The binder, a nanobody, covers a patch of helices and loops on a polyketide cyclase from Cellulomonadaceae, where hydrophobic side chains lie among charged ones. Every structure and outcome here is a computational prediction, and none comes from an assay.

Target: MATTTRAARTAVDITFTLDAAPERVFPLLCPVVEYDWIPDWRCTMVHSTSGVAELGCVFLREGETWITTRYEPPTRIDYAIFVPGGSVGMLEFTLTPVGAGTRVDLASTTTATRPGAPAHGTEQERRALWDLRRRQLEHYLRTGTMLPA

Starting binder: QVQLQESGGGLVQAGGSLRLSCAASGRTSSIAIMGWFRQAPGKEREFVATILWRRPFSYYTDSVKGRFTISRDNAKNTVYLQMNSLKPDDTAVYYCAAYGFPVSASDSLDDLDYWGQGTQVTVSS

Predicted complex (target, then binder):
Amino acid sequence: MATTTRAARTAVDITFTLDAAPERVFPLLCPVVEYDWIPDWRCTMVHSTSGVAELGCVFLREGETWITTRYEPPTRIDYAIFVPGGSVGMLEFTLTPVGAGTRVDLASTTTATRPGAPAHGTEQERRALWDLRRRQLEHYLRTGTMLPA
Amino acid sequence: QVQLQESGGGLVQAGGSLRLSCAASGRTSSIAIMGWFRQAPGKEREFVATILWRRPFSYYTDSVKGRFTISRDNAKNTVYLQMNSLKPDDTAVYYCAAYGFPVSASDSLDDLDYWGQGTQVTVSS
């Protein structure tokens, strides 16, 4: 009948602080504002009643399907991410004011959906990605431009 | 060095409408975001609505979604808040806010906020 599926799974929680109010940070985590601060980020909005980020909006990025599963500006945005033949991810952001700045808490979980398929990124790779994203956000908030490569 | 001036507040009966304006002056070319906050007596200031200056992106606190609309006129450096179906709970001082980027490579908090002096909105039953 069926082979038992043994999903590879990574889960990381990451926290950092940005020197900007949550109202400034929140849109940077929303499609398509990432075009302003992530090099080569491109996505196609498939469904949005408002034309921008909203609960239940659907967009495509690099073969991935993204759905906004929570939308509570300026403090919370969550995504489910589907990679055909590979993985299902959850990416959850919580923004908390700290003085004039923001504490960003994110939870990143990826589960492989096929036996033998590689997990989508190790914990170390995901932490490295979000360290880069943090540096990109800090630079953009300070200068209004992308971090040079 | 951005100065913000709100206008358009006043007294209105429940169910009525008001339109607030906030004009920015000074170093307005650095403005990235503008928005509205409000503070009712005895309460903390709360977020109402925000609009990005360079993209068609705006968002609202849940209690005003569907009733309030934020818009902008970049040529006049002005943001508007159209407030419809007003309720007594909307009574507050409404503050315009702007956030910009400094010219220098400073990481300091002096880049964060500019605030207007506020305009009173009072909704009577």

Residues are numbered sequentially along each chain, without an antibody scheme. At the start, the binder's CDR2 lies over target F26, P27 and V33, while CDR3 reaches target R24 and the stretch from Y140 to G144. Each candidate makes substitutions in the reference, the best binder so far.

Problem: If we make I33V, F101Y and D107E, do we lose predicted affinity?

Solution: Yes, it falls sharply. In the reference, binder I33 and F101 rest against target R24, F101 also meets Y140, L141, T143 and G144, and D107 has no stable partner. The candidate cannot be placed with confidence, so its contacts are unknown and no single substitution can be blamed.

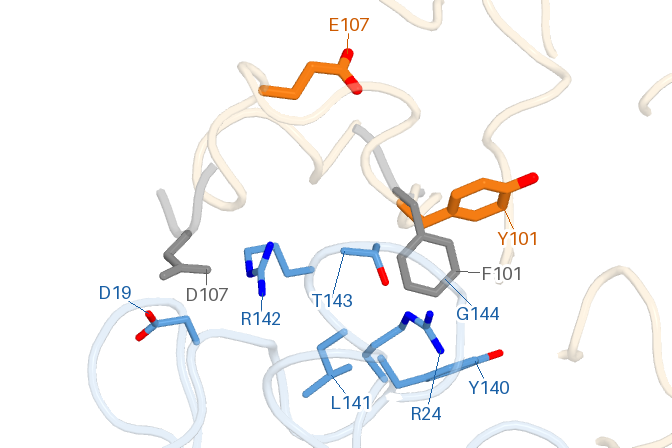
F101Y and D107E near target R24 and Y140 to G144, overlaid on the earlier pose, with old side chains gray, new ones orange and target residues blue. Throughout, dashed lines are the polar contacts of just the one model drawn; the text follows the consensus of the predictions, so the two can differ.

Problem: Do L52F, R54S and F57M reduce the binder's predicted affinity?

Solution: Yes, greatly. In the reference's CDR2, L52 contacts target P27 and V33, R54 hydrogen-bonds to Y140, and F57 covers P27, C30, V52 and A53. No reliable pose emerges with all three replaced, and their effects cannot be separated.

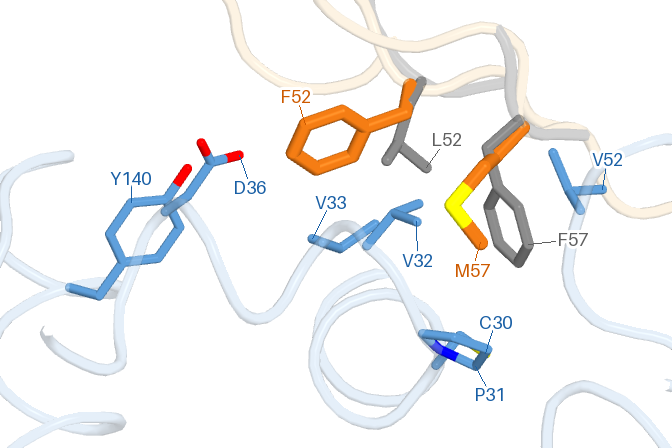
F57M and L52F with target C30, V33, V52 and Y140.

Problem: Does A105P help or harm predicted binding?

Solution: Neither, really. Neither alanine nor proline at this CDR3 position keeps steady contact with the target, which may explain the tolerance. Binder L109 picks up target R142, but the reference stays.

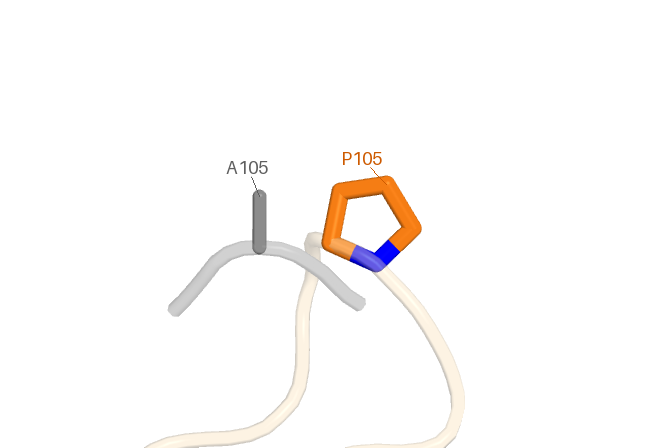
A105P, with no target residue near enough to draw.

Problem: If we make Y59F, do we lose modelled affinity?

Solution: No, we gain it, and this candidate becomes the reference. In CDR2, tyrosine hydrogen-bonds to the backbone of target E23 and lies against F26, P27, P73 and P74. Phenylalanine gives up the bond and P74 but keeps the rest, suggesting that the ring matters more than the hydroxyl on this nonpolar surface.

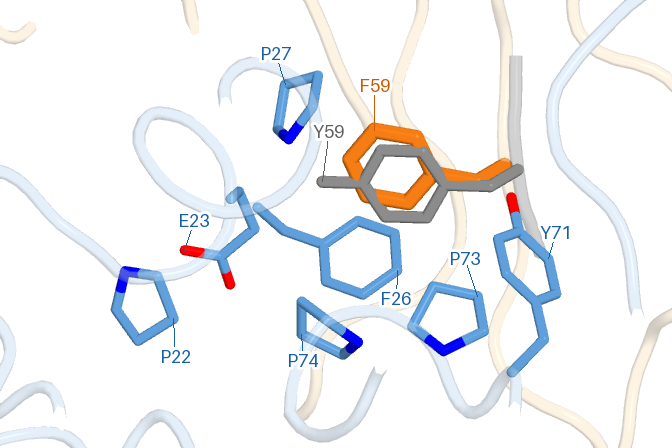
Y59F with target E23, F26, P27, P73 and P74.

Problem: Does D110S reduce the expected affinity?

Solution: No, it raises it, and S110 is carried forward. The CDR3 aspartate has no lasting contact, and serine only grazes target A100. Elsewhere, binder F47 gains target P73, L109 gains A20, and D62 nears the like-charged E72, while R55 stops packing against D36 and F101 leaves Y140 and L141. Shedding a negative charge may help CDR3 settle, but these mixed shifts give no clear cause.

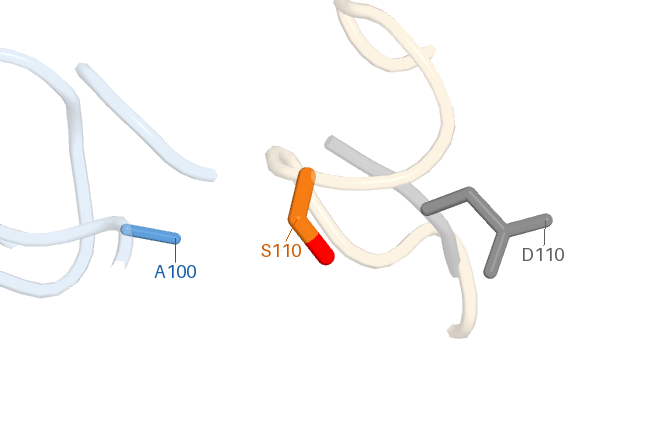
D110S beside target A100.

Problem: Is P56L predicted to help or harm binding?

Solution: It harms, so proline stays. Both side chains merely brush target V52 from CDR2. Binder F101 regains target Y140 and L109 reaches D19, so the contacts do not explain the loss.

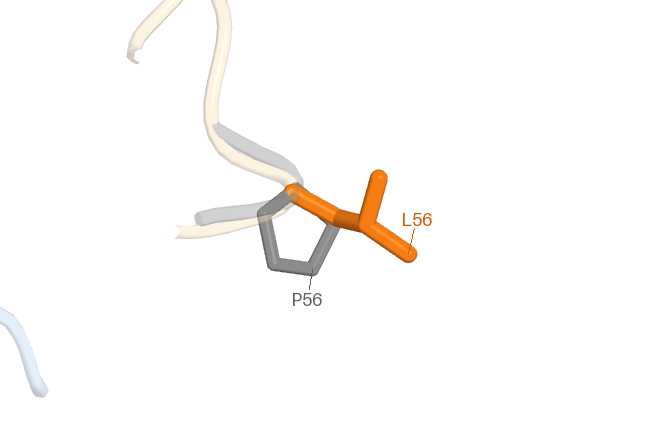
P56L, shown without target residues because none is close enough.

Problem: If we make P56D, does computed affinity drop?

Solution: No, it is about level, and the reference stands. Aspartate also just skims target V52, and binder F101 again meets Y140. Proline itself therefore seems dispensable, and this peripheral site may simply suit a small or polar residue better than leucine.

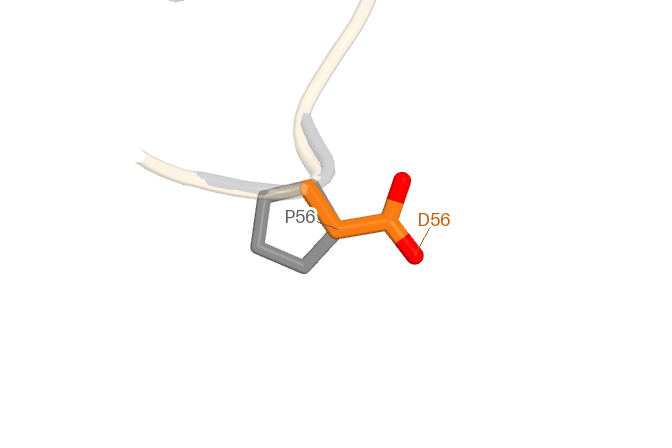
P56D, with no target residue within drawing range.

Problem: Does Y99W reduce the predicted affinity?

Solution: Yes, it does, and tyrosine is kept. Either ring at this CDR3 position sits against target E23 and R24. With tryptophan, binder L109 trades target A20 and R24 for D19, F101 gains Y140, and D62 moves away from E72. The larger ring may disturb how the loop fits around R24.

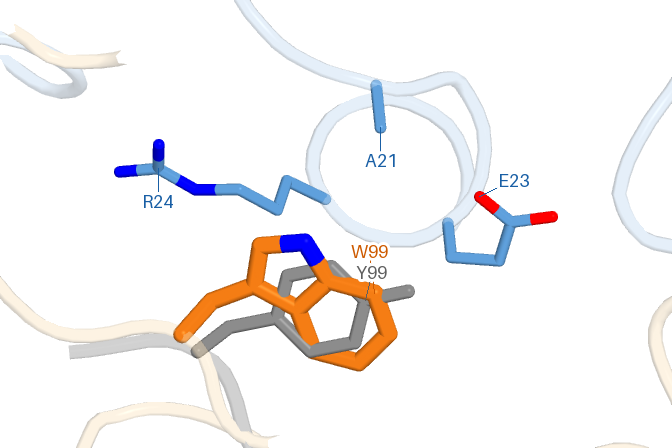
Y99W with target A21, E23 and R24.

Problem: In the model, does F57Y help or harm binding?

Solution: It harms badly. Binder F57 contacts target P27, C30, V33, V52 and A53. Tyrosine keeps all but P27, while binder L109 slips from target R24 toward D19. The added hydroxyl may be hard to accommodate in this largely nonpolar spot.

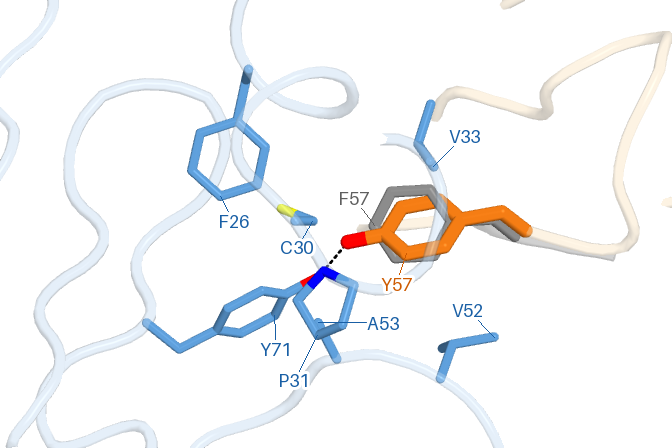
F57Y with target C30, V33, V52 and A53.

Problem: If we make Y99R, G100T and D113L, do we lose predicted affinity?

Solution: Yes, a great deal, and the candidate has no trustworthy pose. All three CDR3 residues engage target R24 in the reference: Y99 by packing, G100 by a backbone hydrogen bond, and D113 by a salt bridge. Removing an acid and adding a positive charge beside that arginine is plausibly costly, though no substitution is tested alone.

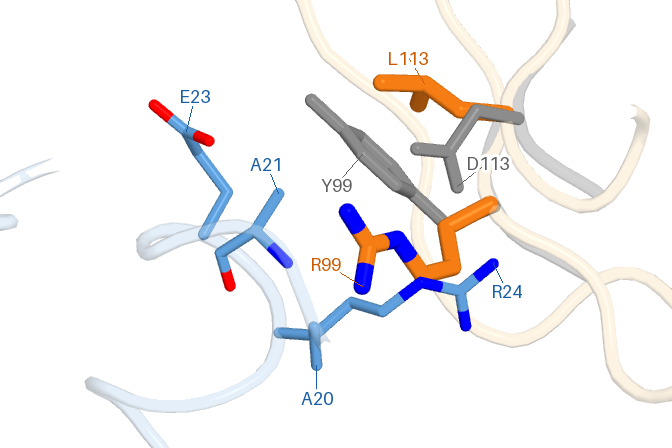
Y99R and D113L near target E23 and R24, overlaid on the earlier pose.

Problem: Do F57G, F59Y and D107E reduce the modelled affinity?

Solution: No, they raise it, and all three enter the reference. Glycine gives up the hydrophobic contacts of binder F57. The restored Y59 lies on target F26, P27 and P73 as phenylalanine does, and E107 lightly touches R142, where aspartate has no steady partner.

Binder T50 gains target E23 and A105 forms a backbone hydrogen bond to R142, while I33 loosens from R24 and L52 leaves V33. The loops may be reseating favorably, but the credit belongs to the set. Evidently, position 57 can do without a ring in this setting.

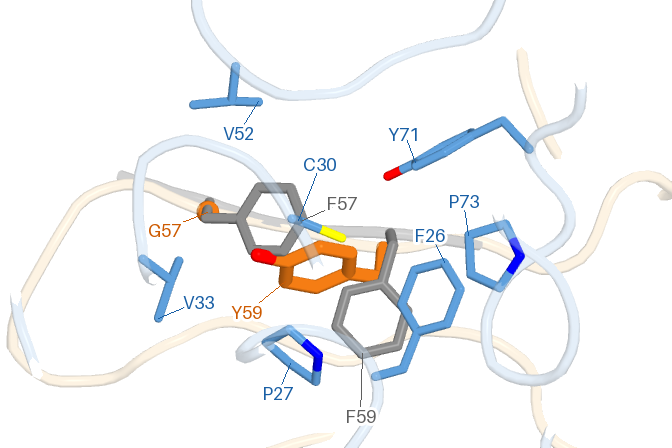
F59Y and F57G with target F26, P27, C30, V33 and P73.

Problem: Is R55M expected to help or harm binding?

Solution: It harms severely, leaving no dependable pose. In CDR2, R55 lies along target V33 and forms a salt bridge with D36. Methionine offers a long nonpolar chain but no charge, so the lost pairing is the likely cause.

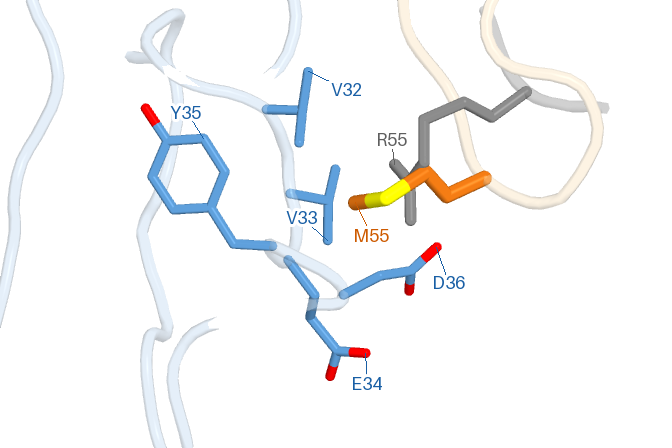
R55M with target V33, Y35 and D36.

Problem: If we make L109Y, do we lose computed affinity?

Solution: Yes, it falls steeply. This CDR3 leucine nestles against target A20, R24 and L141. Tyrosine keeps those, adds R142 and hydrogen-bonds to the L141 backbone, yet binder A105 loses its bond to R142. The extra bulk may displace the loop, outweighing the new contacts.

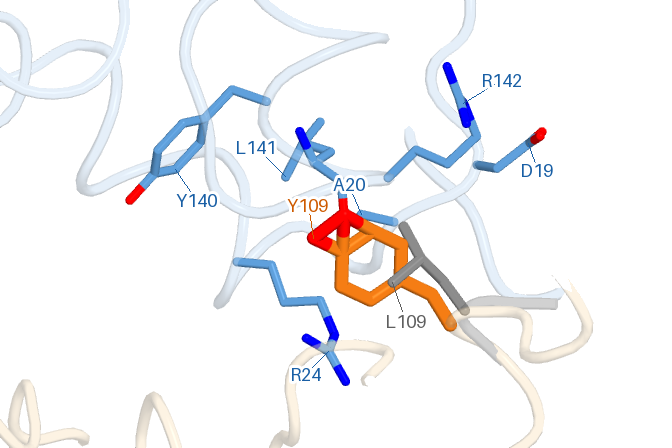
L109Y with target A20, R24, L141 and R142.

Problem: Do I33L, Y59E and D113G reduce the predicted affinity?

Solution: Yes, drastically, and the pose becomes uncertain. In CDR1, binder I33 only brushes target E23 and R24. Y59E puts a charge where a ring covers target F26, P27 and P73, and D113G removes the salt bridge partner of R24. These last two look costly, but their shares are unknown.

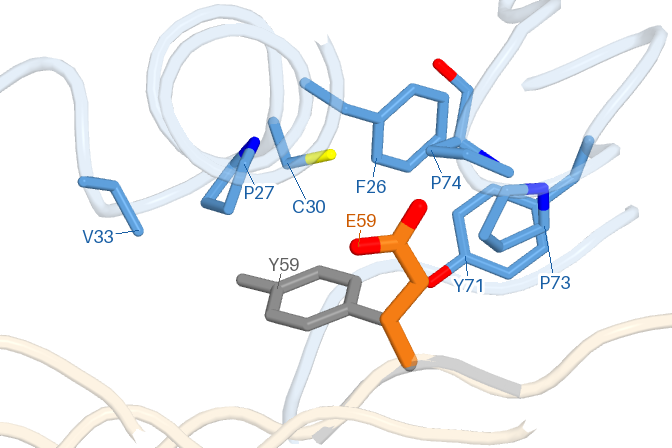
Y59E near target F26, P27 and P73, overlaid on the earlier pose.

Problem: Does A105I help or harm modelled binding?

Solution: It harms, so alanine remains. Both residues make the backbone hydrogen bond to target R142, and isoleucine adds no contact. Its branched bulk may constrain CDR3, but the contacts show no cause.

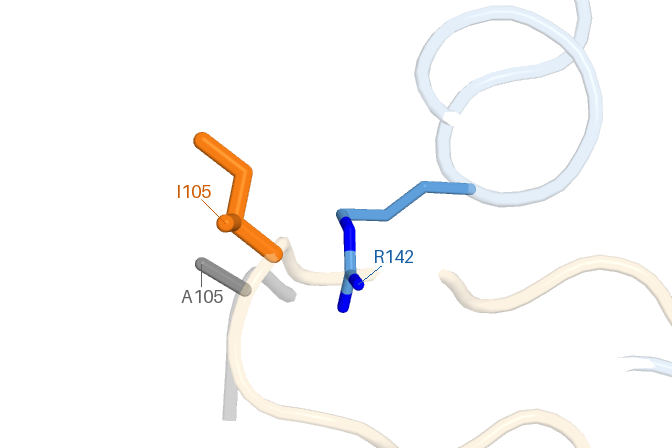
A105I beside target R142.

The best design is the candidate that combines F57G, F59Y and D107E. It differs from the start by F57G, D107E and D110S, has a confidently modelled interface, and is predicted to bind far better.

Final binder: QVQLQESGGGLVQAGGSLRLSCAASGRTSSIAIMGWFRQAPGKEREFVATILWRRPGSYYTDSVKGRFTISRDNAKNTVYLQMNSLKPDDTAVYYCAAYGFPVSASESLSDLDYWGQGTQVTVSS

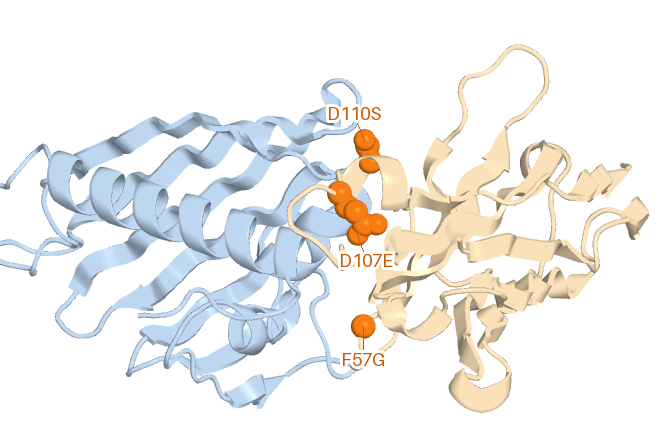
The final complex, with the target pale blue, the binder pale orange and side chains that differ from the start as orange spheres.

For this target, the predictions favor a positive charge at binder position 55, facing target D36, and an aromatic ring at 59 over F26, P27 and P73, with L52 and framework F47 alongside. Around target R24, they favor Y99 and L109 for packing, with G100 and the acidic D113 supported only by grouped substitutions. Binder F101, P102 and a small A105 cover the stretch from target Y140 to G144. Serine is preferred to aspartate at 110, and glycine at 57 and glutamate at 107 do well together with Y59.

The predictions disfavor methionine at 55, leucine at 56, tyrosine at 57, and the bulkier W99, I105 and Y109. On this surface, preserving charge pairs and loop fit appears to matter more than adding contacts.